Q: The target is the urease accessory protein UreD from an unclassified Devosia, possibly just one domain of it: MLINTAGGITGGDQIDWSAEVSPRGKLVVTTQACERSYRSTGDTALVRAKLRVGAGAHLDWLPQETILFAGSKLSRTLDITLEPAATLTAIEAVLLGRDAMGEEARDAMFSDNWRIYRGDRLLHAEATRLTGDGSERDGLSLLDGCRAFASILHVATNADMANIVLDRLRLQHTGKDMIAASANGERLVIRAMAPTGLALRRLIVPTLLELTGAGDLPRLWHL

The starting design is a 65-residue minibinder: MSKAIFEFLARFSLELLLEFLQNMDREQLLSLYDLFAENRDEMGFDEDEQDELFRSFKQQIEKKR

This is the structural model for those sequences.
């Protein structure tokens, strides 16, 4: 369990996480609470994670949602090296402000860069940017004012297994849910959005249960 | 949140984005069409992919009349 005892993230902070999973081992990483990113006076907060997953091992990288408040500036990187036959489930979930607070995520800037290797080979690279703006102040709301976003990466042992998992996921979702999945080789990408953090969890928890190495989730992720 | 919504969706593969469009109602599709049209230069799609995307928008909007 990862704990930020500083009570949040603000500009100029630098946080580094690292872990190694022994061969054929299983590790579940999560956070005790949602991470809060507060207004920055100029500097971007940096959060870096670097992990190795040993041969035939599995990593569930399941940090809880990150809440971005007005004027926050946060940059994240996630570097994972998978040894042969290693598998992975990783999530990044972001909330732009809080519905009950009446405060928007105006001028919030979030950047997230994932690099996932199989040995020396780059298997997956992704760059995400989310910018909060003030458009919702004008009473304009696109897609019921969606403020919650999630991206999930699953790396299976091979492409056949990735496609089997994709087929299972597609049996779970109705034609009205703002969640979708696709496979490319040994990896699955799932993306979801929702108006609230609770609505987002309702979409992604069933998906995560299908993807975890143990077939289980940390208690903090349960609905 | 219009900018964040565009930024999130614009990074999807075309296949995944087209799947999302099928899940939307007419009002959502009309709003999203305008948002994508306003930001054509910031999409990661080439011209053929953009043509397919906007064609799919129009088909879905008409289907849900």
């Amino acid at each position: 369990m990862l704990i930020n005892t500083a009570g949040g993230i603000t500009g100029g902070d630098q946080i580094d996480w690292s872990a190694e999973v022994s061969p054929r081992g299983k590790l579940v990483v999560t956070t005790q609470a949602c991470e809060r990113s507060y207004r920055s006076t100029g500097d971007t907060a940096l959060v870096r994670a670097k992990l190795r997953v040993g041969a035939g091992a599995h990593l569930d990288w399941l940090p809880q949602e990150t809440i971005l408040f007005a004027g926050s500036k946060l940059s994240r990187t996630l570097d994972i090296t998978l040894e042969p036959a290693a598998t992975l489930t990783a999530i990044e979930a972001v909330l732009l402000g809080r519905d009950a607070m009446g405060e928007e995520a105006r001028d919030a800037m979030f950047s997230d860069n994932w690099r996932i290797y199989r040995g020396d080979r780059l298997l997956h690279a992704e760059a995400t940017r989310l910018t909060g703006d003030g458009s919702e102040r004008d009473g304009l709301s696109l897609l019921d004012g969606c403020r919650a976003f999630a991206s999930i990466l699953h790396v299976a042992t091979n492409a056949d297994m990735a496609n089997i998992v994709l087929d299972r996921l597609r049996l779970q979702h109705t034609g009205k849910d703002m969640i979708a999945a696709s496979a490319n080789g040994e990896r699955l990408v799932i993306r979801a959005m929702a108006p609230t953090g609770l609505a987002l969890r309702r979409l992604i928890v069933p998906t995560l249960l299908e993807l975890t190495g143990a077939g289980d989730l940390p208690r903090l992720w349960h609905l | 949140m219009s900018k964040a919504i565009f930024e999130f969706l614009a990074r999807f593969s075309l296949e995944l984005l087209l799947e999302f469009l099928q899940n939307m109602d007419r009002e959502q599709l009309l709003s999203l069409y305008d948002l994508f049209a306003e930001n054509r230069d910031e999409m990661g799609f080439d011209e053929d992919e953009q043509d397919e995307l906007f064609r799919s928008f129009k088909q879905q909007i008409e289907k849900k009349r």

Where do they meet?

A: The binder's helices lie against target strands carrying Thr131, Phe149, Ala180, Arg191 and Met193, bordered by loops and helical Arg170. Residues numbered up to 65 are the binder's, and higher ones the target's. All structures and outcomes here are computed, not measured.

Q: Is serine 31 to arginine, in the third helix, a gain or a loss for binding?

A: Seemingly neither, by prediction. Ser31 only grazes Leu142, while arginine reaches Leu140 and hydrogen-bonds to Ser141. The new contacts bring no evident benefit, so the parent sequence stays.

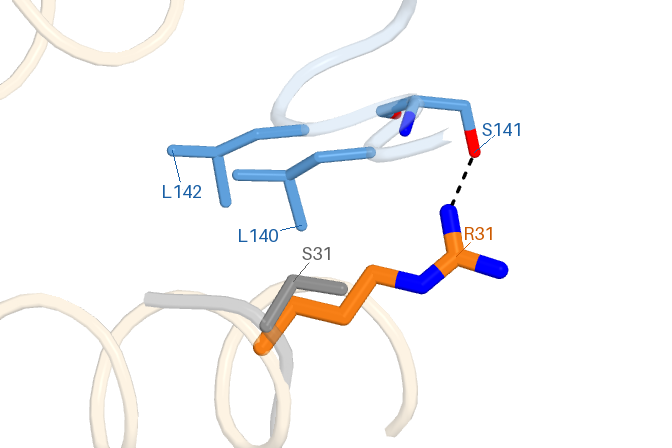
Serine 31 to arginine near Leu140, Ser141 and Leu142, with the old side chain gray, the new one orange and target residues blue. The close-ups each come from a single predicted structure, whose polar contacts are dashed; some don't hold up in repeat predictions, and the text doesn't count them.

Q: Does glutamate 7 to glutamine, with glutamate 19 to aspartate, match, exceed or fall short of the parent sequence?

A: It exceeds it in predicted binding and becomes the parent sequence. In the first helix, Gln7 keeps glutamate's hydrogen bonds to Thr131, with less packing. In the second, the shorter Asp19 keeps the salt bridge to Arg170 and adds a hydrogen bond to the Ala181 backbone. Neighboring contacts shift too, and neither change can be credited alone.

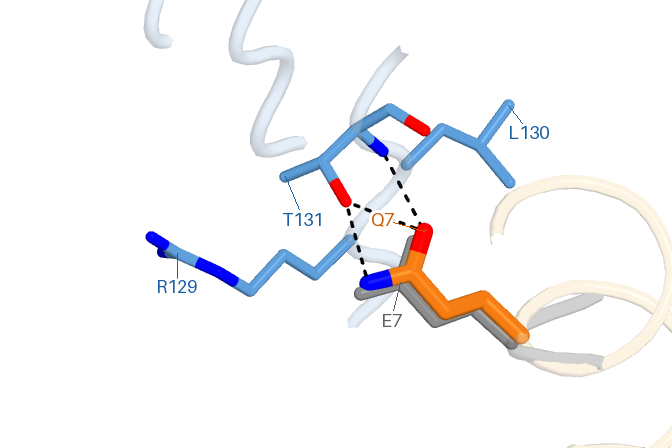
Glutamate 7 to glutamine beside Arg129, Leu130 and Thr131.

Q: After phenylalanine 8 to asparagine and glutamine 28 to arginine, how well does it bind?

A: Far less well, the model predicts, with no reliable placement on the target. Phe8 lies against Phe149, Ala150 and Arg191 through Met193, a largely nonpolar surface that small, polar asparagine probably cannot cover. Replacing Gln28, which hydrogen-bonds to Asp177, may also contribute.

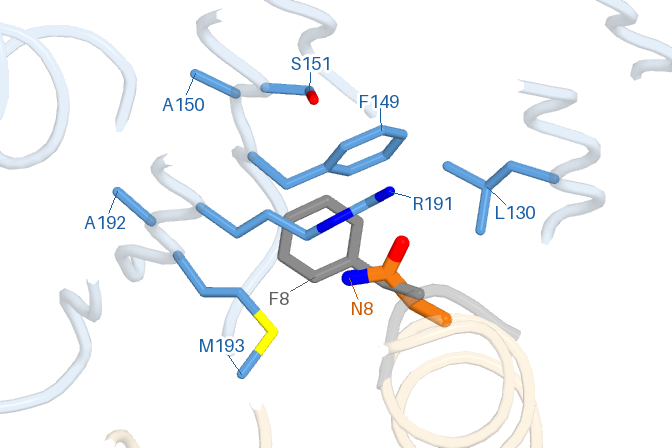
Phenylalanine 8 to asparagine among Phe149, Arg191 and Met193.

Q: Is glutamate 15 to arginine, with aspartate 19 to histidine, worth synthesizing for tighter binding?

A: No, it is predicted to bind worse. Both acids form salt bridges with Arg170, whereas their replacements hardly reach the target. Losing negative charge beside that arginine is a likely cause.

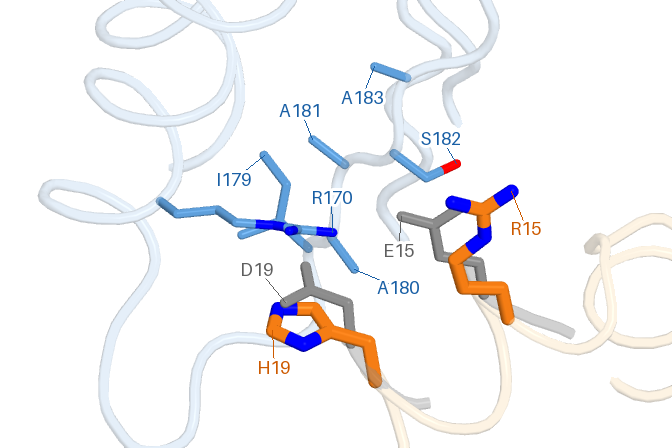
Glutamate 15 to arginine and aspartate 19 to histidine near Arg170, Ala181 and Ser182.

Q: Do glutamate 15 to leucine and leucine 16 to isoleucine help or hurt?

A: They bring a large predicted loss, and the binder's position becomes uncertain. Leucine cannot replace Glu15's salt bridge, and isoleucine, branching nearer the backbone, may fit poorly where Leu16 rests on Ala180 through Ser182 and Arg191.

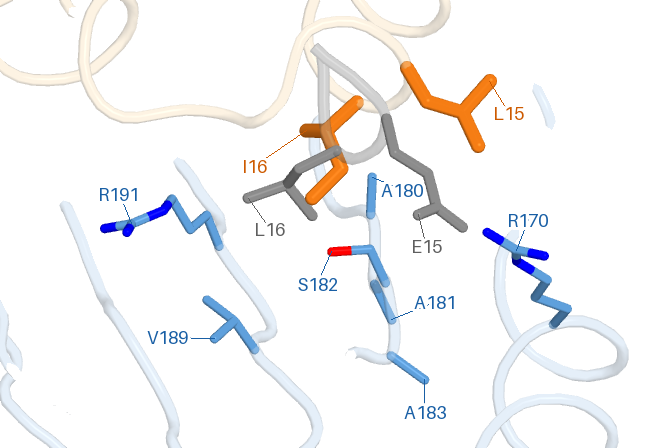
Glutamate 15 to leucine and leucine 16 to isoleucine near Arg170, Ala180 and Arg191.

Q: How does glutamine 28 to histidine compare with the parent sequence?

A: It exceeds it in modelled binding and is carried forward. Gln28, in the third helix, hydrogen-bonds to Asp177. Histidine keeps that bond, adds one to Asp144 and leans on Leu143. A ring with polar nitrogens seems to suit this mix of acidic and oily neighbors.

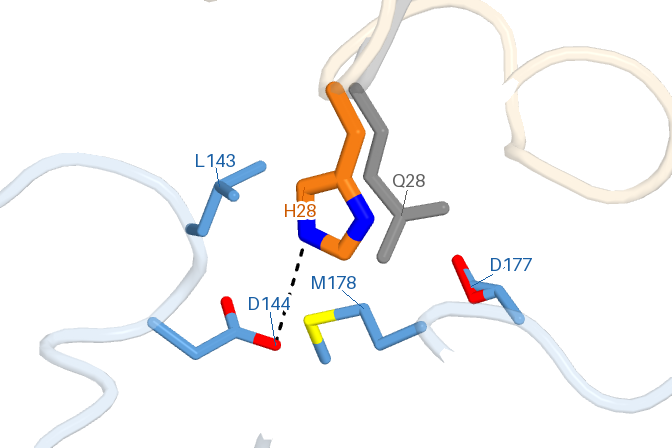
Glutamine 28 to histidine among Leu143, Asp144 and Asp177.

Q: How well does it bind after methionine 1 to serine?

A: Much more weakly, by prediction, with no dependable binding position. Met1 hydrogen-bonds to Ser135 through its backbone, which serine could also do, so the contacts leave this unexplained.

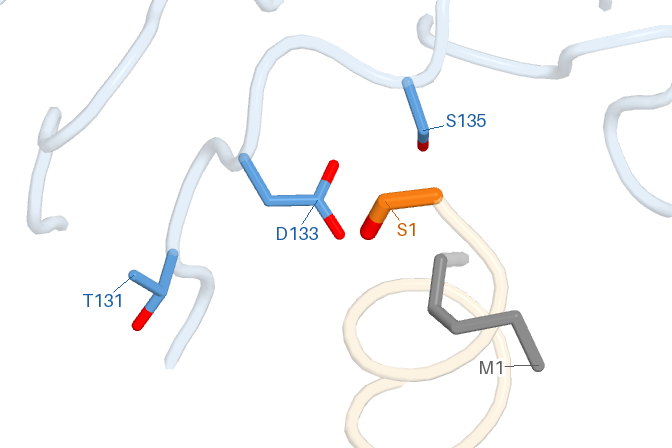
Methionine 1 to serine, laid onto the earlier design's pose, near Thr131, Asp133 and Ser135.

Q: Is methionine 1 to serine worth making together with alanine 4 to isoleucine?

A: No, expected binding is far worse. Ser1 bonds to Glu136 instead of Ser135. Ala4 touches Phe149, and isoleucine extends to Leu96 and Leu130 through Gly132, but Ile5 and Gln7 lose packing. Since Ser1 alone is already costly, isoleucine's own effect is unclear.

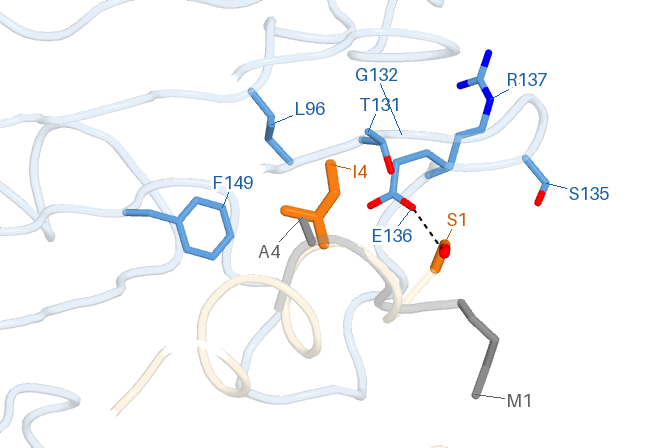
Methionine 1 to serine and alanine 4 to isoleucine near Leu96, Glu136 and Phe149.

Q: Is lysine 3 to arginine, with aspartate 25 to lysine, a gain or a loss?

A: A large loss, as modelled. Lys3 rests on Thr131 and Asp133, with a backbone hydrogen bond to the latter, while arginine merely brushes them. Met1's bond to Ser135 also goes. Lys25, in a loop, removes a like-charge pairing with Asp177 but makes little contact.

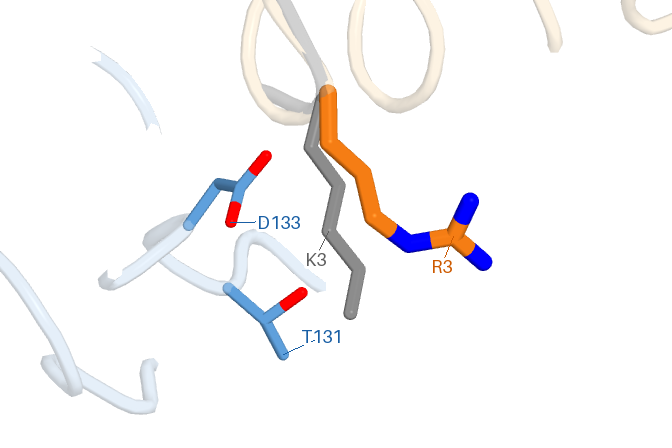
Lysine 3 to arginine beside Thr131 and Asp133.

Q: Where does lysine 3 to arginine, with glutamate 27 to lysine, stand against the parent sequence?

A: It falls far short in predicted binding. Glu27 has no lasting target contact, and lysine gains a salt bridge to Asp144. However, Arg3 keeps only packing on Asp133, and again Met1 loses its bond and Gln7 its packing on Thr131. That repetition suggests Arg3 unsettles the first helix, though it is never tested alone.

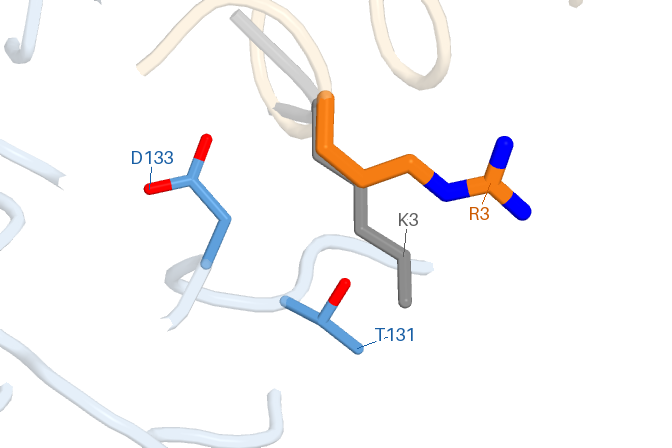
Lysine 3 to arginine in this variant, with Thr131 and Asp133.

Q: After leucine 16 to valine alone, how is binding?

A: Far poorer in the prediction, with no convincing complex. Shorter valine probably cannot span Ala180 through Ser182 and Arg191 as leucine does, so being hydrophobic seems insufficient here.

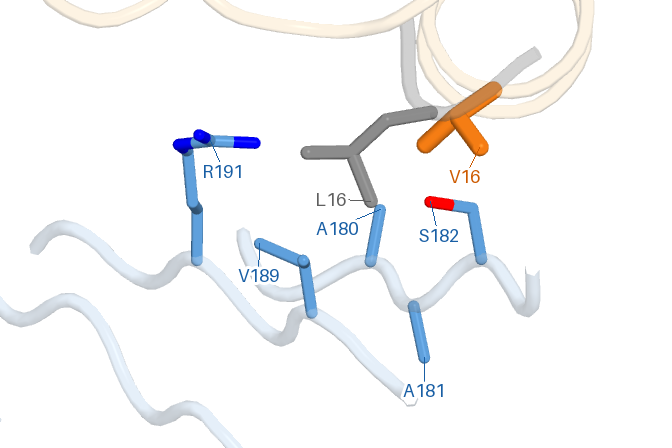
Leucine 16 to valine among Ala180, Ala181, Ser182 and Arg191.

Q: Is glutamate 15 to leucine worth synthesizing by itself?

A: No, predicted binding drops sharply. In this parent sequence Glu15 lies against Ser182, without its earlier salt bridge, and leucine holds no consistent contact. Small gains at Arg11 and His28 do not compensate. An acid near Arg170 may still matter.

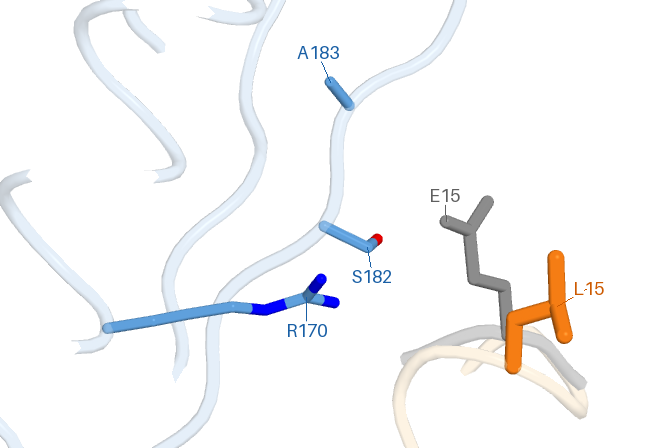
Glutamate 15 to leucine near Arg170, Ser182 and Ala183.

Q: Do methionine 24 to tyrosine and leucine 32 to methionine add up to a gain or a loss?

A: A heavy predicted loss, leaving the binder's placement unresolved. Met24, in a loop, skims Leu143, Asp177 and Met178, while Leu32 sits against Leu143. Bulky tyrosine might crowd this spot, but either change could be responsible.

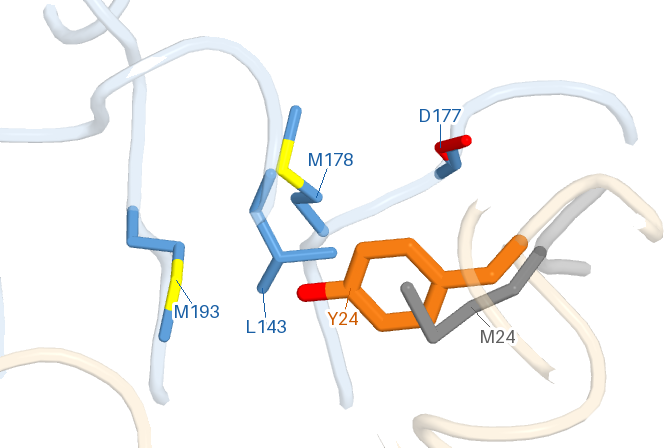
Methionine 24 to tyrosine, laid onto the earlier design's pose, near Leu143, Asp177 and Met178.

Q: Does leucine 16 to phenylalanine, with leucine 32 to isoleucine, retain the parent sequence's binding?

A: It falls far short by prediction, with no trustworthy arrangement. The ring may be too large for Leu16's place beside Ala180, and isoleucine may alter Leu32's fit against Leu143.

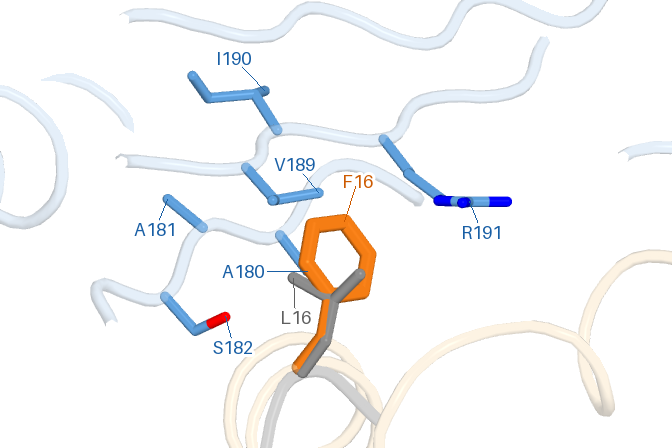
Leucine 16 to phenylalanine, laid onto the earlier design's pose, near Ala180, Ser182 and Arg191.

Q: How well does it bind with leucine 9 to alanine and serine 31 to threonine?

A: Much less well, the model suggests, and it finds no settled position. Alanine probably forfeits Leu9's hydrophobic contact with Met193. Position 31 is peripheral and tolerates arginine, making Ala9 the likelier, though unproven, cause.

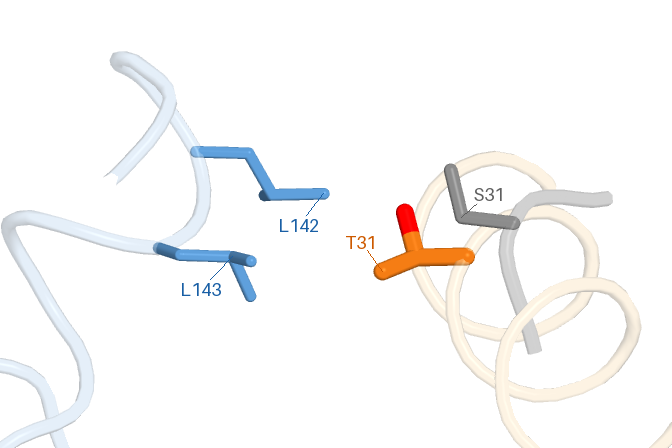
Serine 31 to threonine near Leu142 and Leu143.

Q: Is serine 13 to threonine, with leucine 16 to alanine, worth making?

A: No, it is expected to bind far worse, and its placement is unreliable. Ser13, in a loop, only grazes Ser182. Alanine removes most of Leu16's side chain, so lost packing is plausible, as with valine.

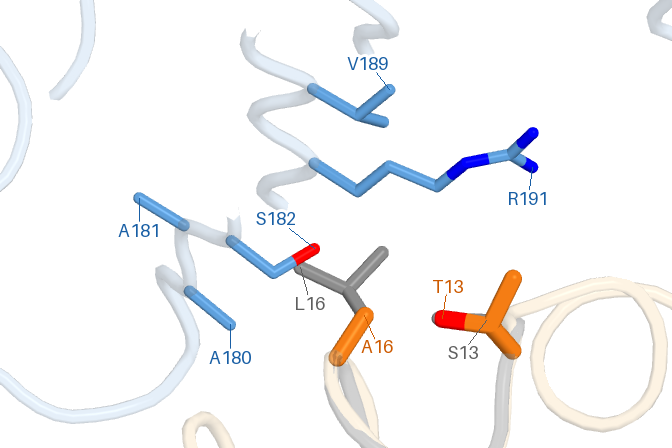
Serine 13 to threonine and leucine 16 to alanine, laid onto the earlier design's pose, near Ala180, Ser182 and Arg191.

Q: Is lysine 3 to glutamate, with leucine 35 to lysine, a gain or a loss?

A: A large computed loss, without a well-defined complex. Glutamate puts negative charge where Lys3 meets Asp133, inviting repulsion. Leu35 scarcely contacts Leu142, but a charge there might disturb the binder's own packing.

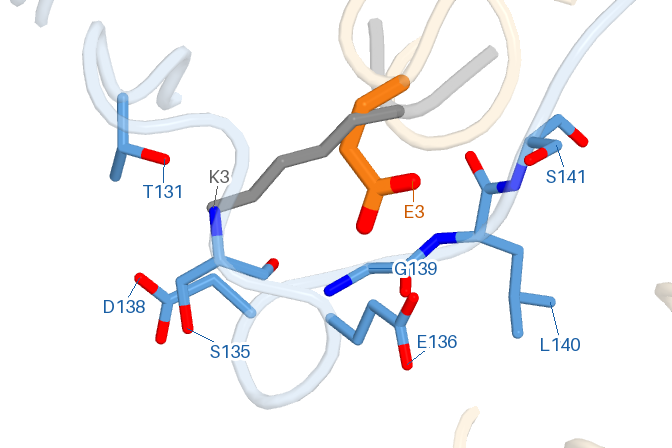
Lysine 3 to glutamate near Thr131, Glu136 and Asp138.

Q: How does phenylalanine 8 to alanine, with phenylalanine 12 to methionine, measure up?

A: It falls far short in predicted binding, with no clear placement. Alanine presumably leaves Phe8's broad patch uncovered, and methionine replaces the Phe12 ring lying against Arg191. Their separate effects are unknown.

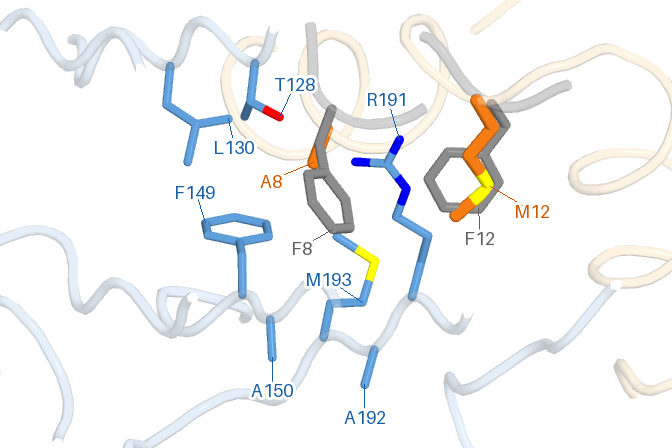
Phenylalanine 8 to alanine and phenylalanine 12 to methionine near Phe149, Arg191 and Met193.

Q: Which design is best overall?

A: The one carrying glutamate 7 to glutamine, glutamate 19 to aspartate and glutamine 28 to histidine. Its interface is confidently modelled, and its predicted binding is far better than the starting design's.

Its sequence is: MSKAIFQFLARFSLELLLDFLQNMDREHLLSLYDLFAENRDEMGFDEDEQDELFRSFKQQIEKKR

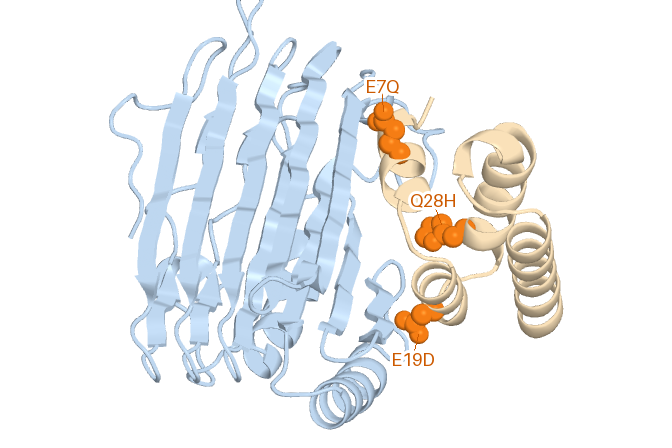
The final complex, with the target pale blue, the binder pale orange and side chains that differ from the start as orange spheres.

Q: What does this target want from a binder?

A: The predictions favor a hydrophobic center, with Ile5, Phe8, Leu9 and Phe20 around the target's Met193, Phe12 on Arg191, and leucine specifically at position 16. Around it they favor polar partners: Gln7 for Thr131, acids at 15 and 19 near Arg170, and His28 between Asp144 and Asp177. They also favor keeping Met1, Lys3 and Leu32.

They disfavor shrinking or reshaping the central side chains, removing those acids, and serine at position 1, though evidence from paired changes is less certain. Extra contacts at the rim do not by themselves improve predicted binding.